Mutating an antibody Fv against a Paenibacillus endonuclease

The starting design was an antibody Fv set against a group I intron-associated PD-(D/E)XK endonuclease from Paenibacillus, possibly a single domain of it. No experiments stand behind the structures or binding outcomes here; all are predictions.

Target sequence: MIKRYTHQAAEPIVSALLLEQGFVVARASSLESGYHLTANKNNVNARLLIKHLQFDECYKNSLLPYQVYKIKAFPNGKHDSITLQHVDFIIGYNLLDNSFACVPVDVYHNQGIACFHSKEGLRHEYFNSWDELHTFTSSDILPIVK

Starting design: VH: EVQLVESGGGLVQPGGSLRLSCAASEFTSRIRYMSWVRQAPGKGLEWVSVIHSRGKTYYADSVKGRFTISRDNSKNTLYLQMNSLRAEDTGVYYCARFPSAPNQYWGQGTLVTVSS VL: DIQMTQSPSSLSASVGDRVTITCQASQDIYIYLNWYQQKPGKAPKLLIFDASSLQTGVPSRFSASGSGTDFTFTISSLQPEDIATYYCHQDVSYKQTFGQGTRLEIK

Computed backbone of the complex, before any changes:
Amino acid sequence: MIKRYTHQAAEPIVSALLLEQGFVVARASSLESGYHLTANKNNVNARLLIKHLQFDECYKNSLLPYQVYKIKAFPNGKHDSITLQHVDFIIGYNLLDNSFACVPVDVYHNQGIACFHSKEGLRHEYFNSWDELHTFTSSDILPIVK
Amino acid sequence: EVQLVESGGGLVQPGGSLRLSCAASEFTSRIRYMSWVRQAPGKGLEWVSVIHSRGKTYYADSVKGRFTISRDNSKNTLYLQMNSLRAEDTGVYYCARFPSAPNQYWGQGTLVTVSS
Amino acid sequence: DIQMTQSPSSLSASVGDRVTITCQASQDIYIYLNWYQQKPGKAPKLLIFDASSLQTGVPSRFSASGSGTDFTFTISSLQPEDIATYYCHQDVSYKQTFGQGTRLEIK
């Protein structure tokens, strides 16, 4: 059983951003869908799950020249494969500074917390960028298992 | 689970070229970064190169200008073209997926020997 | 470039001993420090990621801590199968780096 996220303020904002990016956006029709929105472009339909993008408060004493954000992927670091098999991207949205991360779902499935950097490095790729979604193709859709 | 198998290693003279391949069992475009790491005999691990799924590349200074990393997502294959080989390039070459979090995969390695 | 310095370079201990290996980064890498185990003739195996998080399937006798520039790896009770070389690794930047390695032997 896949539960709906209750972060209602972020969903309309993400919808508007995706429309601005040229996607056709639709809300999921039921609680059993396992995602909140779809974004469609060039006959490729991406299923989006919206989560909070949080400031990492433990970062304050670091000398790194950028802000660190996090999305809590799974309780206790465990993968929930049923939740993720219905999702193509996780969209983390920060309502305080309007930052976001657009993250392919397979980045999460073995990690309890995903970190994102406001600037440079391996963890910057998904931050404030729709590039992963723009390049999403039908070959990127994970097969439904069993 | 992803399985990685390297091939293309061998004996080559200094100044020669080799092309390494890394075949993946479920290597998809959703695996954003793939890397080469090498290990000289009896020595430690040395990162060589990384490539993003959309083609952006980065290299260790010791190989920049001589090595070219590439990938073919439709064939689930990562490549390393090694030109102008030197004796210090001798070692086992692993393909690997980074960042180490959330998922890490390593191949079993392929030996490259550069000697006269 | 970020340099990673491991200490000690080699270590000999008895079964059941507590083993400690340290790693120092030349600049702040926050928590983005990983620990690998490599047995002779095998590919490296990830034990710990993001300074202290234990990889799935890794025994609980392995642990690690640290942030910033100073990191510690611990085996609480050494077992015979822990004979290996251990590496620290930073993946904060595209130009990744490994420590020199610590060879662990059983007396």

Residues are numbered sequentially along each chain, not by an antibody scheme. The heavy chain faced an acidic surface, where its R30, R32 and R54 formed salt bridges among target D106, E125 and E132. Light Y30 and Y32 lay against a patch that included target Y59, V68, C115 and H117. Light D50 and D91 both paired with target R123, and light Y94 rested on the same loop. This design was the first template, meaning the best design so far, on which mutations were made.

Heavy S29->K replaced a CDR-H1 serine that hydrogen-bonded to target D140. The variant was predicted to preserve affinity and was not kept. The lysine only grazed target T135, T137 and D140, so its charge apparently found no firm partner.

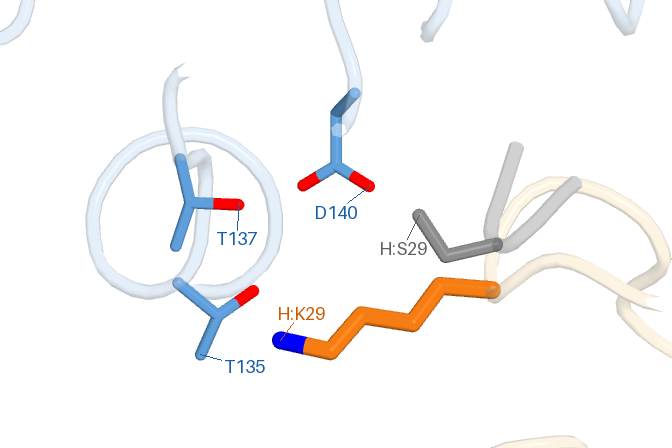
Heavy S29->K near target T135, T137 and D140, with the old side chain gray, the new one orange and target residues blue. Dashes in these pictures mark polar contacts in a single prediction; the discussion ignores those that don't recur across predictions.

Light D28->Y changed a CDR-L1 aspartate that skimmed target S62, L63 and L64. Predicted binding afterward was about the same, and the template stood. The ring settled against target Y59 and L64, but the pose shifted and light Y32 lost contact with target H117. Gains and losses may have cancelled.

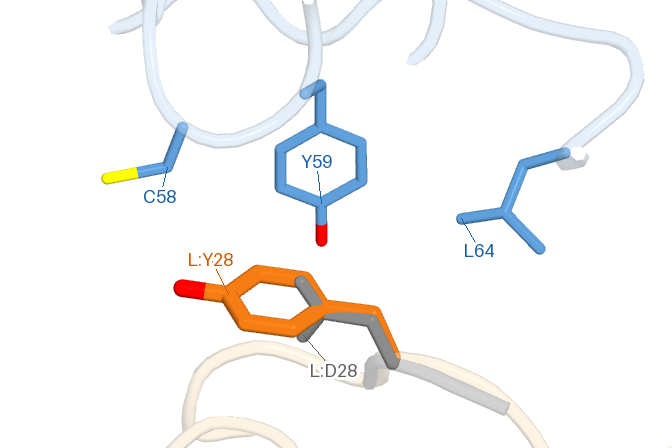
Light D28->Y near target C58, Y59 and L64, with the old binder laid onto the new pose.

Light Y32->F removed the hydroxyl from a CDR-L1 tyrosine that touched target C115, H117 and R123 and hydrogen-bonded to H117. When it was introduced, modelled binding improved, and this design became the template. The phenylalanine lay against target A114, F116 and R123, while light D91 lost a backbone hydrogen bond to R123. This largely apolar stretch of strand probably suited a ring with no hydroxyl to strip of water.

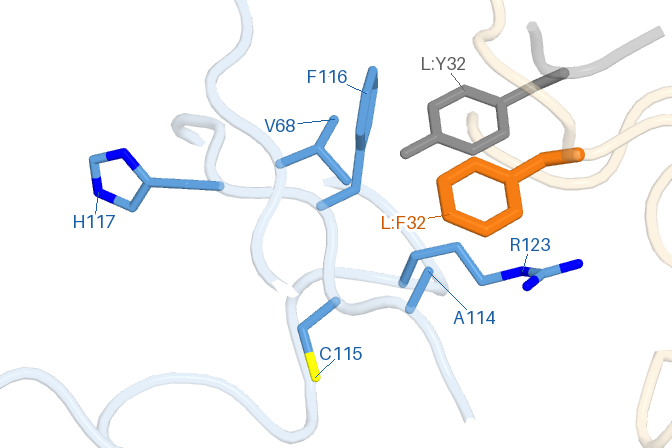
Light Y32->F among target V68, A114, C115, F116, H117 and R123.

Light Y94->P altered a CDR-L3 tyrosine that covered target E120, G121 and L122 and hydrogen-bonded to the G121 backbone and to E125. The mutant looked like a step backward in the prediction and was dropped. Proline scarcely reached target G121, and light V92 lost its backbone hydrogen bond with target L122. The small, rigid ring probably both lacked reach and disturbed the loop.

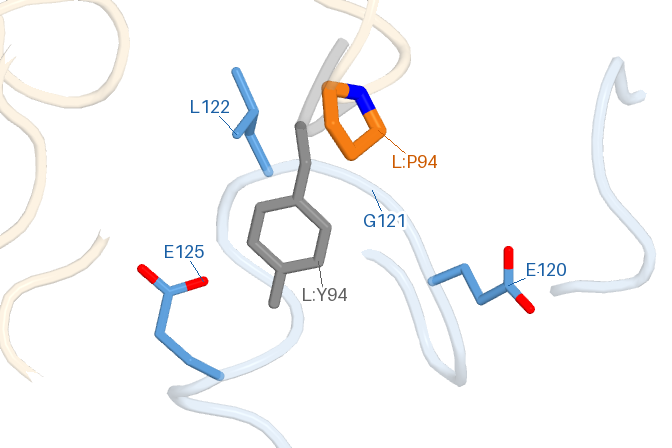
Light Y94->P beside target E120, G121, L122 and E125.

Light D50->S took the charge from a CDR-L2 residue salt-bridged to target R123. The variant was computed to lower affinity and was set aside. Serine held no lasting contact with the target, and hydrogen bonds gained elsewhere apparently could not replace the ion pair.

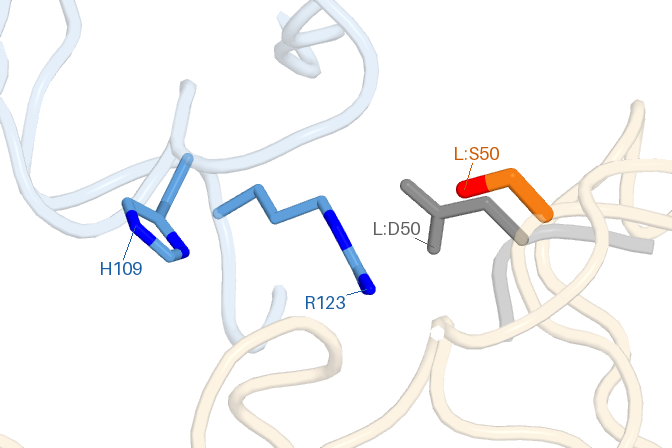
Light D50->S with target H109 and R123.

Light D91->F put a ring in place of the other acid paired with target R123, this one in CDR-L3. Predicted binding was weaker, so the aspartate stayed. The phenylalanine leaned on target L122, but that apolar contact seemed worth less than the salt bridge.

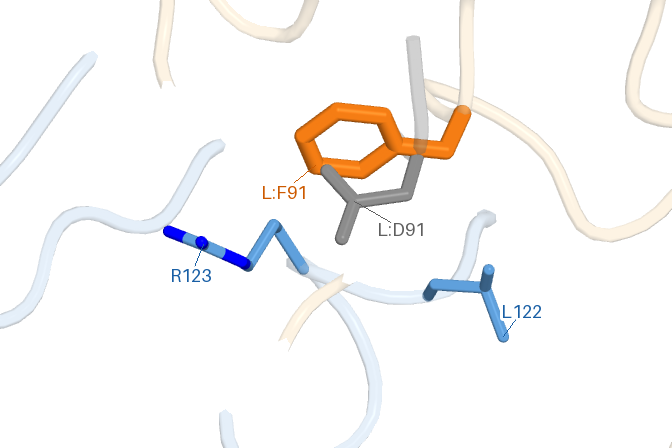
Light D91->F with target L122 and R123.

Light F32->K exchanged the ring lying against target A114, F116 and R123 for a flexible cation. With this mutation in the template, modelled binding was greatly weakened, and it was discarded. The complex could not be placed reliably, so the lysine's contacts were unknown. A positive charge between apolar residues and an arginine was plausibly unfavorable.

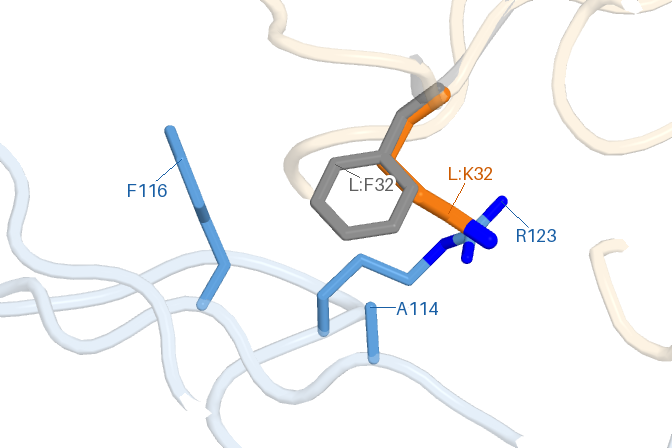
Light F32->K laid onto the earlier design's pose, near target A114, F116 and R123.

Light Y30->F removed the hydroxyl from a CDR-L1 tyrosine that hydrogen-bonded to target D56 and also touched Y59, V68 and F116. The mutant looked like an improvement in the prediction and became the template. The pose shifted, setting the ring against target Y59, Q67, V68 and H117. Light I31 gained contact with target V68 and C115, and light F32 with V68. Releasing the bond to D56 may have let the loop settle more fully onto the apolar patch.

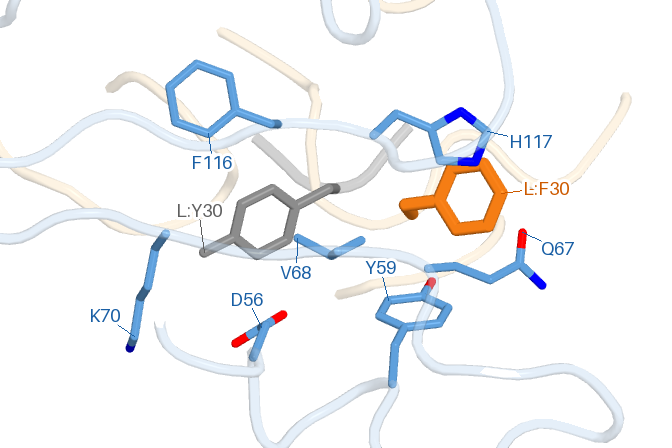
Light Y30->F among target D56, Y59, Q67, V68, F116 and H117.

Light F32->Y returned the hydroxyl to a ring now surrounded by target V68, C115, F116, H117 and R123. The variant was predicted to lower affinity sharply, and phenylalanine was retained. Tyrosine hydrogen-bonded to the backbone of target C115 and F116, but its ring kept only C115 and R123, and light I31 lost target V68. Satisfying the hydroxyl seemed to come at the expense of a close apolar fit.

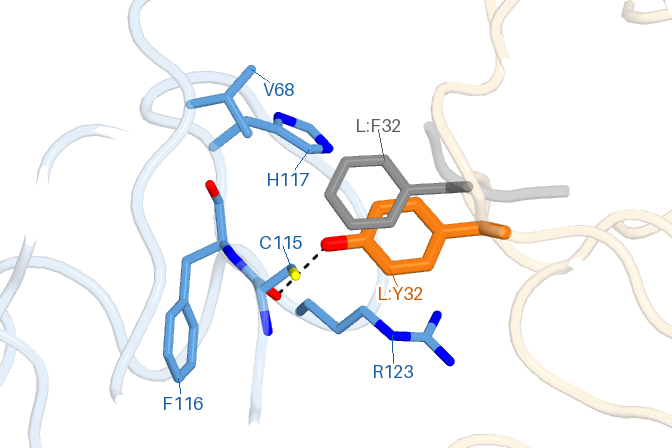
Light F32->Y among target V68, C115, F116, H117 and R123.

Light L54->I reshaped a CDR-L2 side chain that only brushed target Q111. Computed binding was about the same, and leucine remained. Isoleucine was just as marginal to Q111, so the position probably lay too far out for branching to matter.

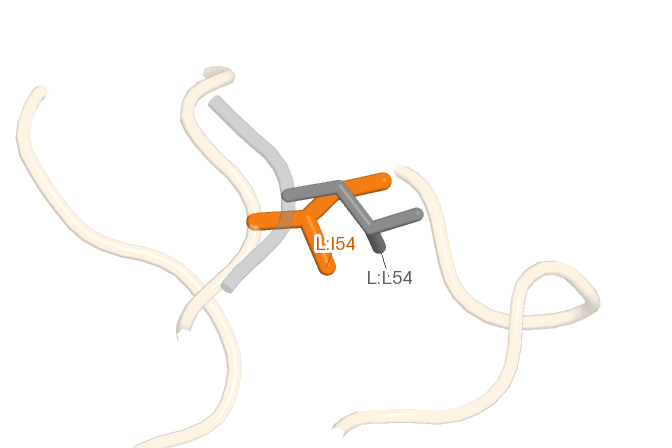
Light L54->I, with no target residue close enough to draw.

Light V92->F enlarged a CDR-L3 residue that touched target H117 and shared a backbone-to-backbone hydrogen bond with target L122. Once it was introduced, predicted binding improved, and the design became the template. Phenylalanine kept both interactions and also reached target E120, although heavy R30 lost contact with target D140. The larger side chain likely covered more surface while leaving the backbone pairing intact.

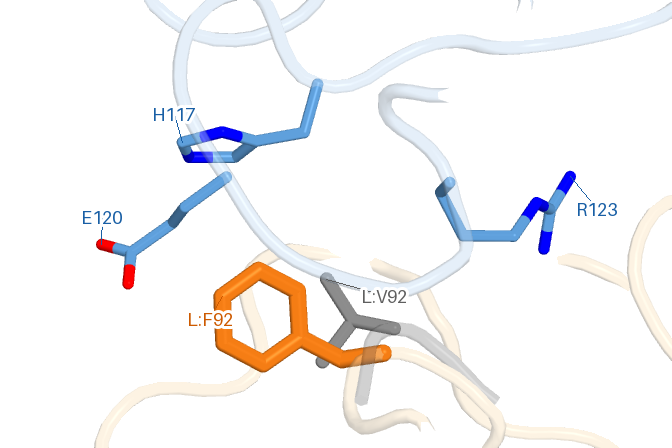
Light V92->F beside target H117, E120 and R123.

Light S53->N lengthened a CDR-L2 residue in glancing contact with target I113. In the prediction the mutant looked like a wash, and it was not carried forward. Asparagine likewise only skimmed I113, whose apolar side chain presumably offered an amide little.

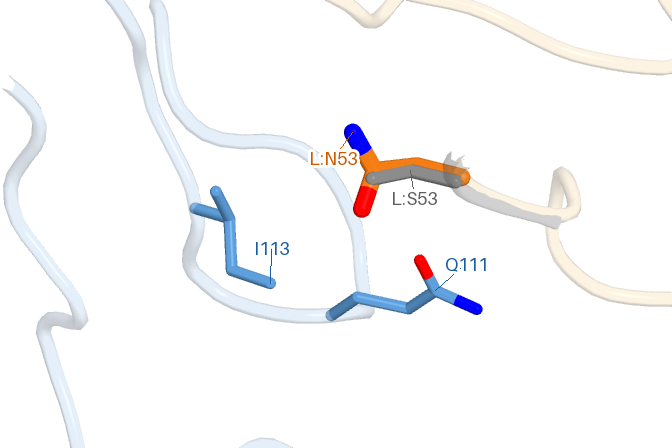
Light S53->N near target Q111 and I113.

Heavy P99->W replaced a CDR-H3 proline resting on target L122. The variant was computed to preserve affinity, and the template was unchanged. Despite its size, tryptophan made only faint contact with target R123 and Y126. The contacts did not explain why leaving L122 cost so little.

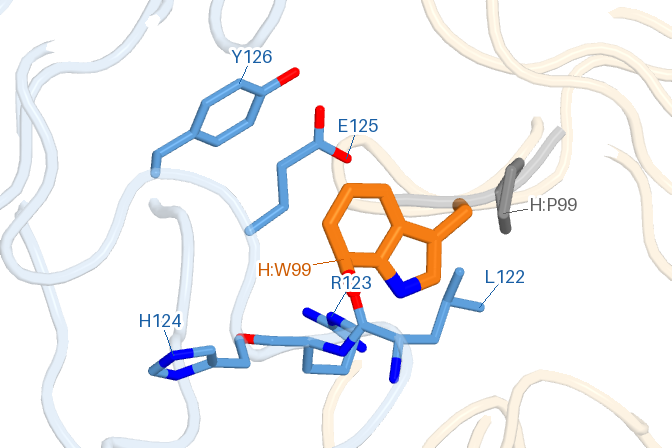
Heavy P99->W near target L122, R123, H124, E125 and Y126.

Heavy R32->F changed a CDR-H1 arginine that touched target P104 and formed a salt bridge with E132. Modelled binding afterward was about the same, so arginine stayed. The ring met target P104, D106 and V107, and this contact may have offset the lost ion pair.

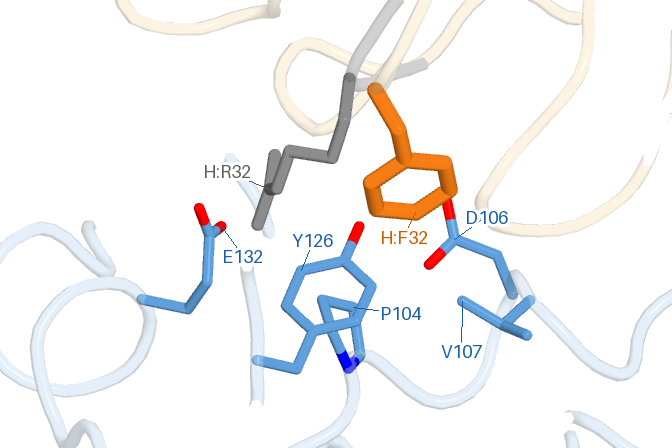
Heavy R32->F among target P104, D106, V107, Y126 and E132.

Heavy R30->F made the same exchange at a CDR-H1 arginine that lay along target D106 and L142, salt-bridged to the former. When it entered the template, predicted binding weakened, and it was rejected. This ring found no stable contact, so there was apparently little to compensate for the missing charge.

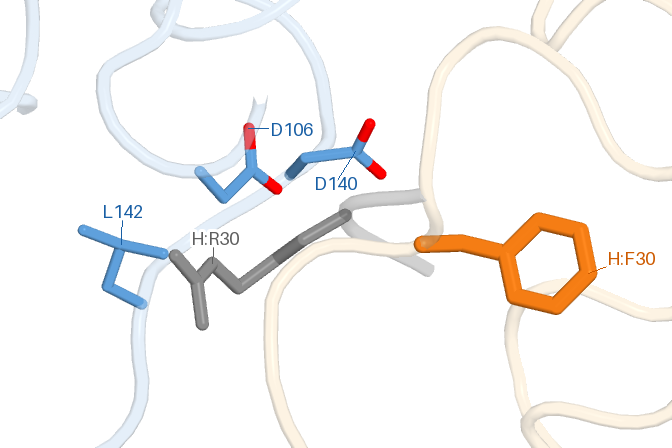
Heavy R30->F near target D106, D140 and L142.

Light F30->Y restored the hydroxyl to the ring seated against target Y59, Q67, V68 and H117. The mutant looked like a large step backward in the prediction and was not kept. Tyrosine regained the hydrogen bond to target D56 but left Q67 and H117, again suggesting that the hydroxyl drew the ring away from a better seat.

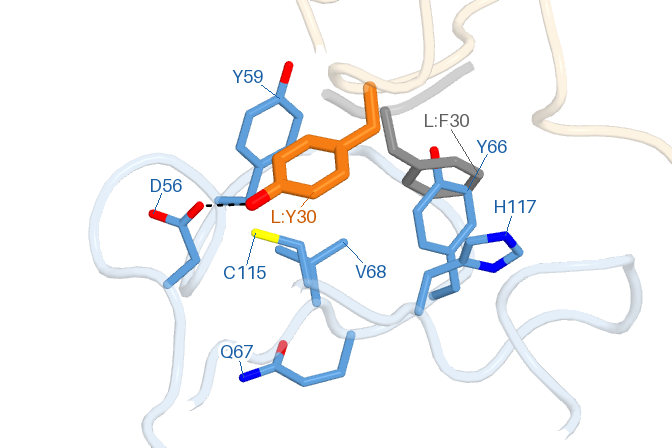
Light F30->Y among target D56, Y59, Q67, V68 and H117.

The best design overall carried light Y30->F, Y32->F and V92->F, with the heavy chain unchanged. It was predicted to bind far better than the start, and its interface was modelled with confidence.

Final design: VH: EVQLVESGGGLVQPGGSLRLSCAASEFTSRIRYMSWVRQAPGKGLEWVSVIHSRGKTYYADSVKGRFTISRDNSKNTLYLQMNSLRAEDTGVYYCARFPSAPNQYWGQGTLVTVSS VL: DIQMTQSPSSLSASVGDRVTITCQASQDIFIFLNWYQQKPGKAPKLLIFDASSLQTGVPSRFSASGSGTDFTFTISSLQPEDIATYYCHQDFSYKQTFGQGTRLEIK

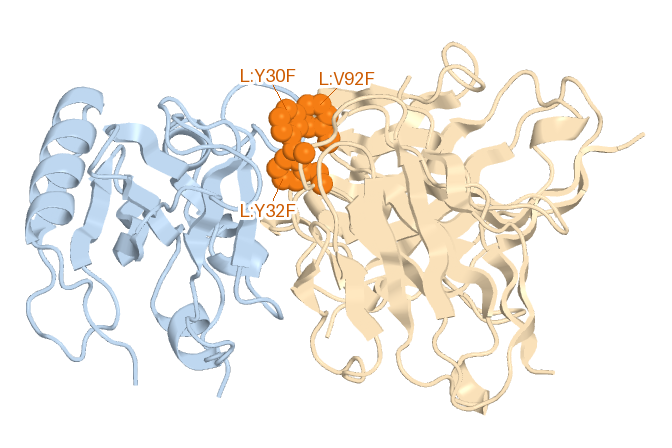
The whole final complex, with the target pale blue, the binder pale orange and the side chains that differ from the start as orange spheres.

Against this target, the predictions favored phenylalanine at light 30 and 32, over the patch around target Y59, V68 and C115 to H117, and at light 92, beside target H117 and E120. They also favored keeping aspartates at light 50 and 91 for target R123, tyrosine at light 94 for target G121 and L122, and arginine at heavy 30 for target D106. Heavy 32 accepted either arginine or phenylalanine, and the single substitutions tried at heavy 29 and 99 and light 28, 53 and 54 made little difference. The predictions disfavored proline at light 94 and any of the tested losses of salt bridges to target R123 or D106. They ran most strongly against lysine at light 32 and a return to tyrosine at light 30 or 32, even though those tyrosines made hydrogen bonds.